Client: Which surface of the target does the binder cover?

Consultant: The target is a MIP18 family-like domain-containing protein, possibly just one domain of it. The binder, a nanobody, covers a loop in the target's N-terminal half and the neighbouring helices and loops near its C-terminus. Nothing is measured in a lab: structures and outcomes alike are computed.

Client: The target sequence is: MNISTNNPDMGAIATEALKQVIDPEIGLNIVDLGLVYRIDFLEEERQIVLEMTLTTQFCPMGEAITNSARESLQETFGDYTTEINLVFEPRWGHHLITEEGNMFLNS

The starting nanobody is: QVQLVETGGGSVQAGDSLTLSCAASERGLKPISVGWYRQVPGKEREPVAALNERVGMRNYADSVEGRFTISRDNAKNTMYLRMSSLKPEDTAVYYCAALYFDEESGLAEYWGQGTQVTVSS

Co-folded model of the target and the binder:
């Protein structure tokens, strides 16, 4: 699944930053795990809005993952604040794992 | 289906050591992560130790760091929790868990039945 964005250039930079964020149970970064749905840049507000999900709605590691994502984006985009919208529609499924992620999990 | 069976629980005195074992029924499957959890009656189950060998990560709860060691013997398809310097607050039912991945069916998490550890002062 492609990550939607209103700014392709900054979105690509943000996507690479988010590859530093690891789901601590699975050991795979949240981009390759397919958890990132959308990254929007609100220039007037100087705000990044990250729309992401978790592998389950009741994941106990959710706060740790979202805090790590916020920190990664704030380090990369020091002039922006980050808002994280946790969504569960569409529901995450393992088909969202990237080819690289599948190779990692199958190695 | 994977079945996990804990053994090694029991009653000991503060300061003693105890090793828990968790054997998995499927010998040809390698989990992506394994872990130990514990539950005191009336409280939520809490993580104690976790191991992801693929990325070389071992994590421990602050309350057990330096005293407990998680390990796995791939040949025996068995994981272990070595507990030393046990304290009365370590008294709980201990559960092992394993997370598996299959590209077609996805993530699957399995739990053991639990084994009681009781530490007397």

How does it sit, with residues numbered sequentially along each chain rather than by an antibody scheme?

Consultant: The binder's CDR1 and CDR2 loops meet target Glu25 and Ile26, and its Arg54 hydrogen-bonds to the target's tail at Phe104, Leu105 and Ser107. CDR3 reaches target residues including Trp92, His94 and Ile97. Each round makes one replacement in the incumbent, the best binder so far.

Client: The first round is Gly106→Gln in CDR3. Would you keep it or drop it?

Consultant: Drop it; predicted binding suffers. Gly106 only grazes target His94, and with glutamine the binder has no reliable placement. The loop may need glycine's flexibility, or lack room for a side chain here.

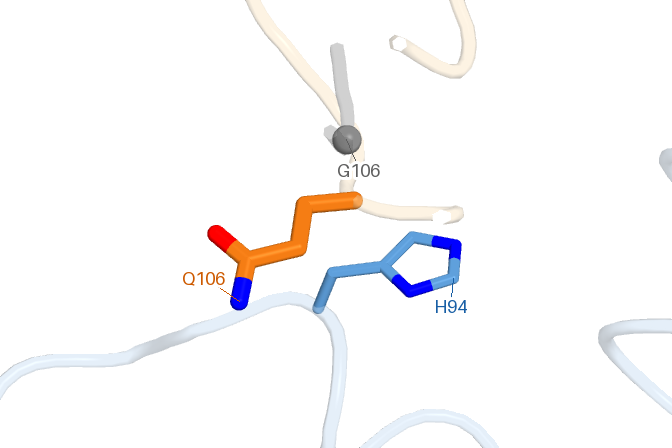
Gly106→Gln beside target His94, with the old side chain gray, the new one orange and target residues blue. These views use one predicted model apiece and draw its polar contacts as dashes; the description keeps to bonds found in a majority of the models.

Client: After Ser33→Asn in CDR1, does the binder attach better?

Consultant: Yes, it is predicted to attach better, and this becomes the incumbent. Serine hydrogen-bonds to the backbone of target Glu25. Asparagine keeps that bond and also rests against Glu25, so its larger amide probably gives a closer fit.

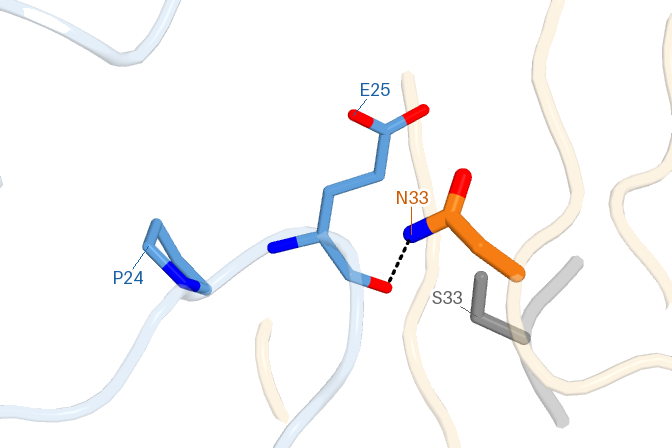
Ser33→Asn with target Pro24 and Glu25.

Client: Is Asn33→Asp an upgrade?

Consultant: No, a large predicted downgrade. Asparagine bonds to and leans on target Glu25, whereas the aspartate variant finds no dependable pose. Aspartate has nearly the same shape, but its side chain cannot donate a hydrogen bond and its negative charge would face a glutamate. Either could explain the loss, and Asn33 stays.

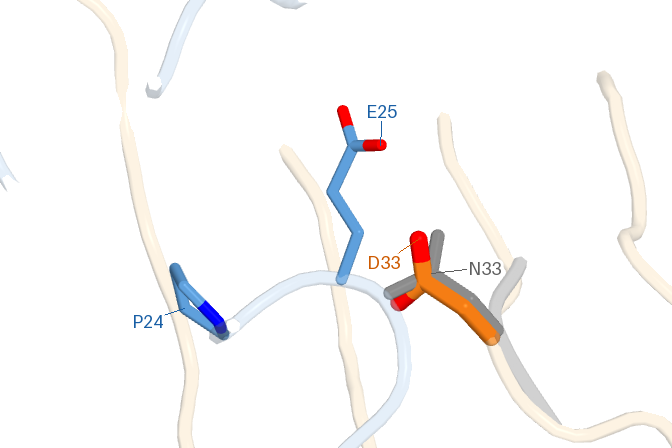
Asn33→Asp with target Pro24 and Glu25.

Client: Suppose Ser105→Thr were present in CDR3. Would the binder be poorer?

Consultant: No, about as good as before in the prediction. Both side chains merely brush target His94, so the added methyl group seems to have little to gain or disturb. The incumbent keeps serine.

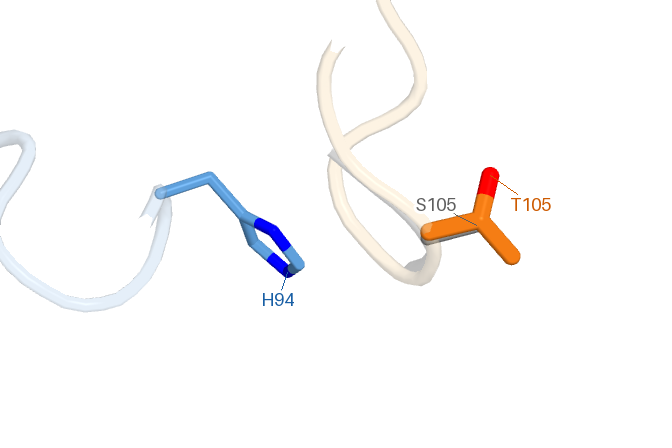
Ser105→Thr beside target His94.

Client: Keep or drop Glu103→Asp, also in CDR3?

Consultant: Drop it; modelled binding suffers. Glutamate lies against target Asn102 and hydrogen-bonds to target Asn106. Aspartate retains the bond but loses the packing. The charge is unchanged, which suggests that glutamate's extra length matters.

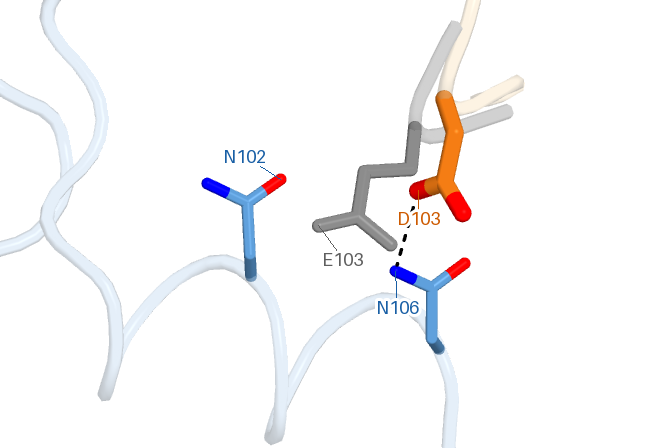
Glu103→Asp with target Asn102 and Asn106.

Client: Does the binder attach better after Phe101→Asp in CDR3?

Consultant: No, it is expected to attach far less well. The ring sits against target Ile97, Leu105 and Asn106, and with aspartate the docking becomes uncertain. A small charged group is probably a poor substitute on this largely nonpolar patch, where it would shed water with little compensation.

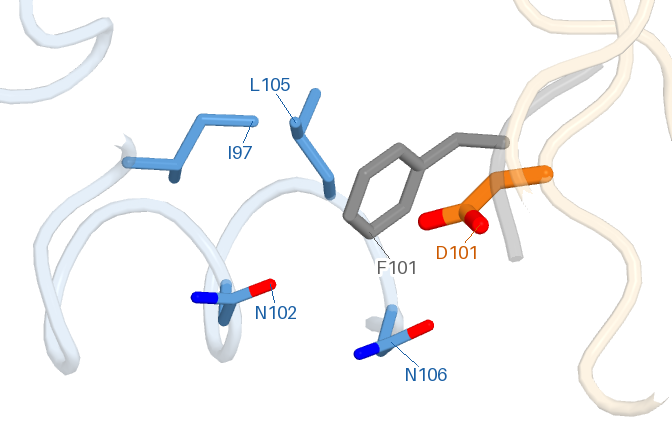
Phe101→Asp laid onto the earlier design's pose, with target Ile97, Asn102, Leu105 and Asn106.

Client: Would Leu107→Ile in CDR3 be an upgrade?

Consultant: No, a computed downgrade. Leucine touches target Thr55 and Trp92, while isoleucine leaves both and meets target Ile26. The two are equally large and similarly greasy, so shape is the likely cause: isoleucine branches nearer the backbone and seems to miss the tryptophan.

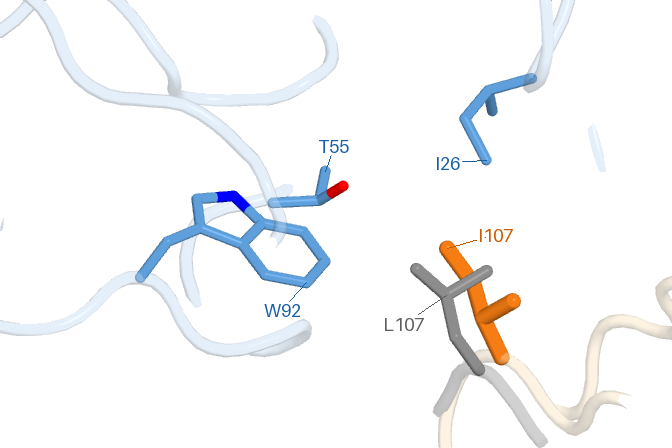
Leu107→Ile with target Ile26, Thr55 and Trp92.

Client: Suppose the binder had Phe101→Met. Would it be poorer?

Consultant: Yes, far poorer by prediction. The ring's contacts with target Ile97, Leu105 and Asn106 give way to a complex with no convincing arrangement. Methionine is hydrophobic too, so greasiness alone appears insufficient, and a flat, rigid ring may be what fits.

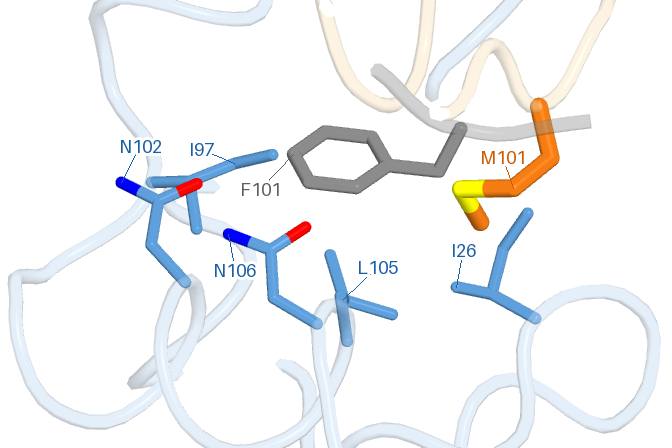
Phe101→Met with target Ile26, Ile97, Asn102, Leu105 and Asn106.

Client: Would you keep Leu99→Ile in CDR3, or drop it?

Consultant: Drop it; the predicted binding weakens. Both residues press against target Glu25, so the contacts don't explain the difference.

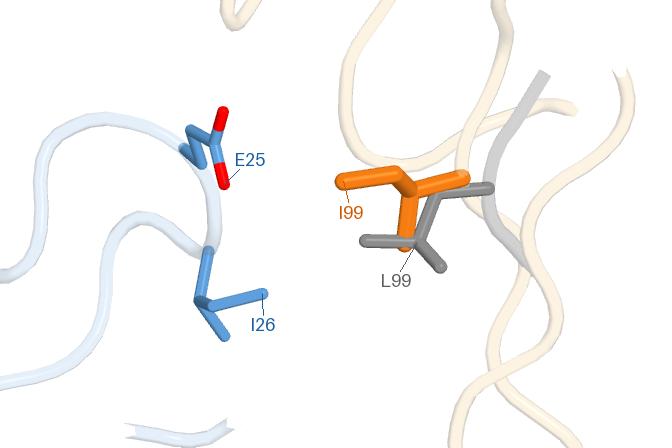
Leu99→Ile with target Glu25 and Ile26.

Client: With Ile32→Thr in CDR1, does it attach better than before?

Consultant: No, far less well in the model. The binder's isoleucine packs against target Ile26, and the threonine variant has no trustworthy pose. Threonine is also branched, but smaller and more polar, so the loss probably reflects a weakened hydrophobic contact.

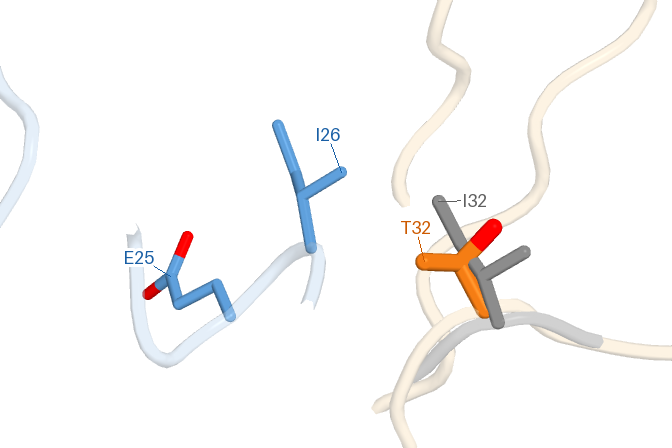
Ile32→Thr with target Glu25 and Ile26.

Client: Is Glu103→Met an upgrade?

Consultant: No, it is predicted to be a steep downgrade. Glutamate packs against target Asn102 and bonds to target Asn106; with methionine, the binder's position is unresolved. Methionine offers length without a carboxylate, and aspartate offers the reverse. Both fall short, suggesting that this position needs reach and a polar tip together.

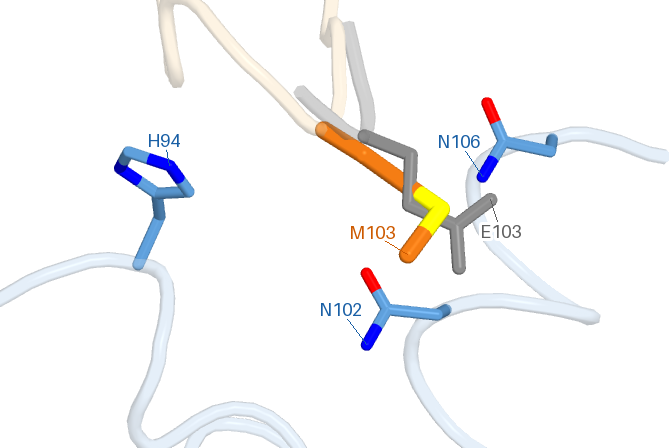
Glu103→Met with target His94, Asn102 and Asn106.

Client: Suppose Met57→Asp were made in CDR2. Would that be a poorer binder?

Consultant: Yes, a poorer one is expected. Methionine lies on target Pro24, and with aspartate no clear binding mode emerges. A short charged side chain probably suits the proline's nonpolar ring badly, especially with the acidic target Glu25 next door.

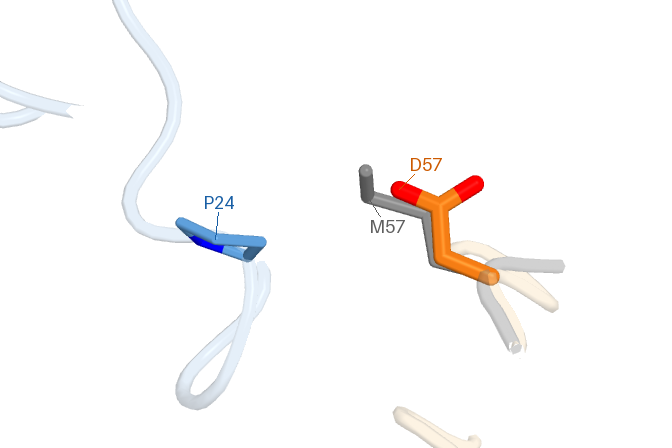
Met57→Asp laid onto the earlier design's pose, with target Pro24.

Client: What about Phe101→Thr: keep or drop?

Consultant: Drop it; computed binding suffers badly. Phenylalanine spans target Ile97, Leu105 and Asn106, while threonine leaves the docking in doubt. Charged, flexible nonpolar and small polar substitutes all fare poorly here, which points to the ring's size and shape.

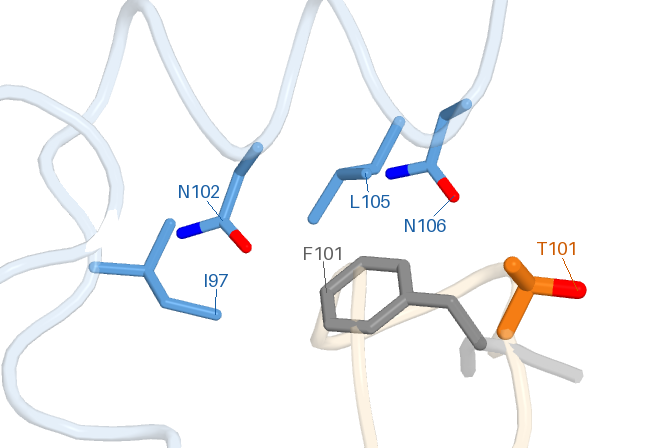
Phe101→Thr with target Ile97, Asn102, Leu105 and Asn106.

Client: After Asn52→Val in CDR2, does the binder attach better?

Consultant: Yes, it is predicted to attach far better, making this the new incumbent. Asparagine hydrogen-bonds to the backbone of target Glu25 and Ile26. Valine gives up those bonds and packs against Glu25 instead.

The surroundings shift too. Binder Ile32 gains contact with target Leu105, and binder Phe101 with target Asn102. Binder Asn33 and Leu99 stop packing against Glu25, and binder Glu109 no longer holds its negative charge close to it. The benefit may come from this wider reseating, including less repulsion. Hydrogen bonds are not automatically worth keeping, since polar groups must give up water to form them.

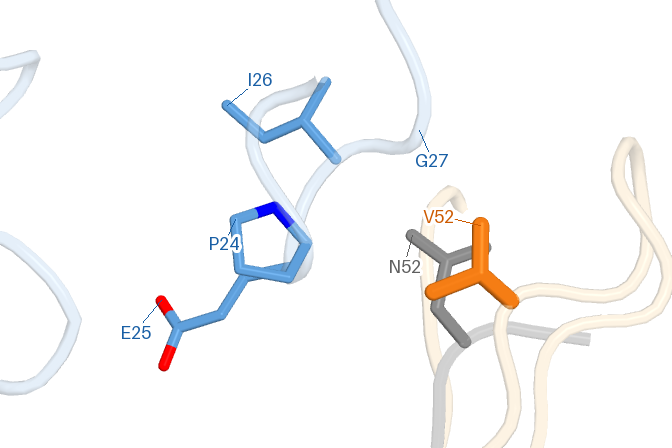
Asn52→Val with target Pro24, Glu25, Ile26 and Gly27.

Client: Does Leu107→Phe count as an upgrade?

Consultant: Yes, a predicted upgrade, and it is carried forward. Leucine reaches target Thr55 and Trp92. Phenylalanine lets go of Thr55 but nestles among target Ile26, Leu33, Trp92, Ile97 and Leu105. The larger ring seems to fill a hydrophobic pocket that leucine only partly occupies, outweighing binder Phe101's lost contact with target Asn106.

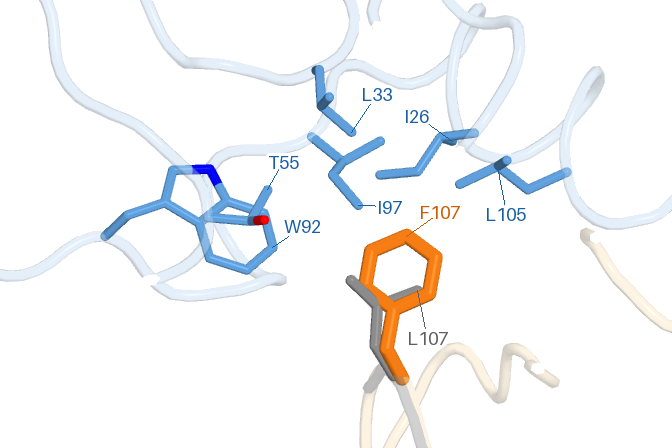
Leu107→Phe with target Ile26, Leu33, Thr55, Trp92, Ile97 and Leu105.

Client: Suppose Phe107→Gly followed. Would the binder become poorer?

Consultant: Yes, much poorer in the model. Glycine has no side chain to offer the pocket around target Ile26, Trp92 and Leu105, and the pose becomes unreliable. Emptying the pocket probably removes an anchor, and may loosen CDR3 as well.

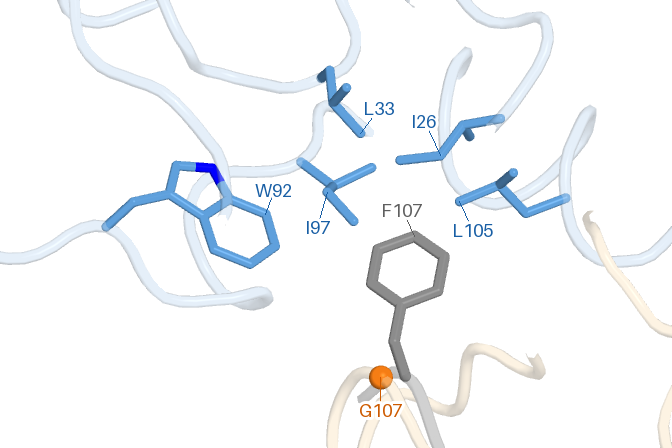
Phe107→Gly laid onto the earlier design's pose, with target Ile26, Leu33, Trp92, Ile97 and Leu105.

Client: Would you keep or drop Phe101→Asp in the present incumbent?

Consultant: Drop it; predicted binding again falls sharply. The ring now rests on target Ile97, Asn102 and Leu105, and aspartate once more yields no settled complex. Val52 and Phe107 apparently cannot make up for losing it.

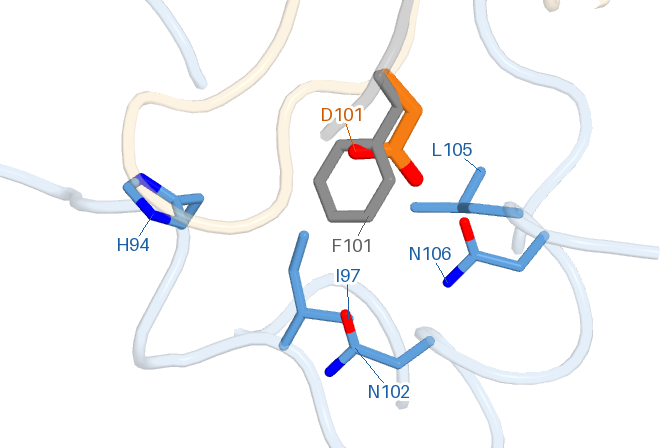
Phe101→Asp laid onto the earlier design's pose, with target His94, Ile97, Asn102, Leu105 and Asn106.

Client: Does Leu99→Tyr make the binder attach better?

Consultant: No, it is expected to attach far less well. Leu99 by now makes no consistent contact with the target. Tyrosine only skims target Ile26, while binder Phe107 loses touch with target Leu33. Since isoleucine also does worse here, leucine's shape may support CDR3, with the bulky tyrosine disturbing how Phe107 sits.

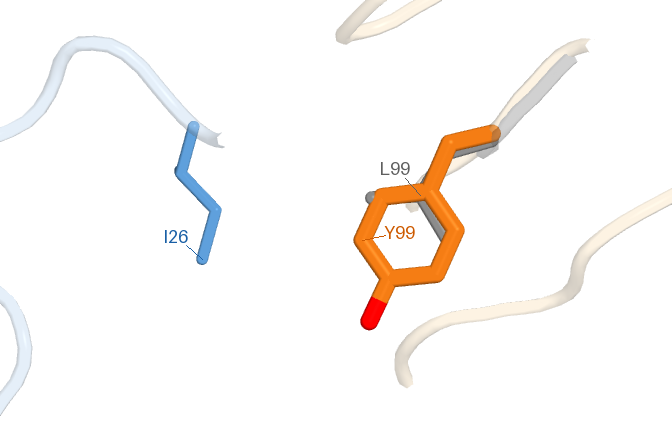
Leu99→Tyr beside target Ile26.

Client: Which design comes out best overall?

Consultant: The one carrying Ser33→Asn, Asn52→Val and Leu107→Phe. It is predicted to bind far better than the start, with a confidently modelled interface.

Its sequence is: QVQLVETGGGSVQAGDSLTLSCAASERGLKPINVGWYRQVPGKEREPVAALVERVGMRNYADSVEGRFTISRDNAKNTMYLRMSSLKPEDTAVYYCAALYFDEESGFAEYWGQGTQVTVSS

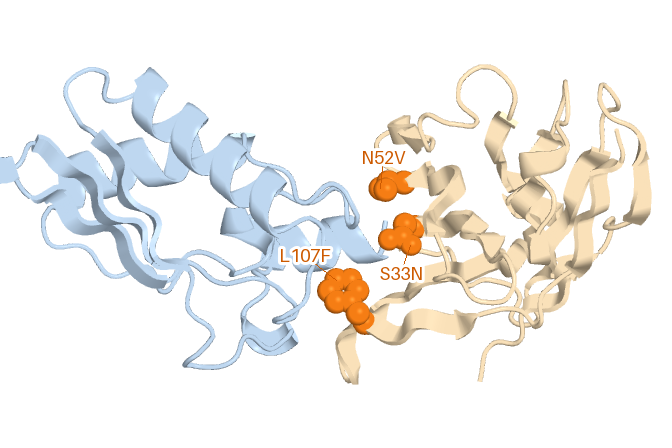
The final complex, with the target pale blue, the binder pale orange and the side chains that differ from the start as orange spheres.

Client: So what does this target want from a binder?

Consultant: The predictions favor a hydrophobic centre. Binder position 107 does best with phenylalanine in the pocket formed by target Ile26, Leu33, Trp92, Ile97 and Leu105. Binder Phe101 adds another ring on target Ile97 and Leu105, and binder Ile32 covers target Ile26 and Leu105.

Along the target's loop around Glu25, they favor a neutral hydrogen-bonding asparagine at binder position 33, a compact nonpolar valine at 52, and methionine at 57 against target Pro24. Near target Asn102, they prefer the long, polar binder Glu103. Binder Arg54 holds the target's tail and binder Glu104 makes a backbone hydrogen bond to target His94, though neither is tested by a replacement.

They argue against adding negative charge near target Glu25, giving up either ring, making binder position 32 polar, or shortening Glu103 or removing its polar tip. They also favor leaving binder Leu99 and Gly106 alone, since even residues that hardly meet the target may shape the loop that does.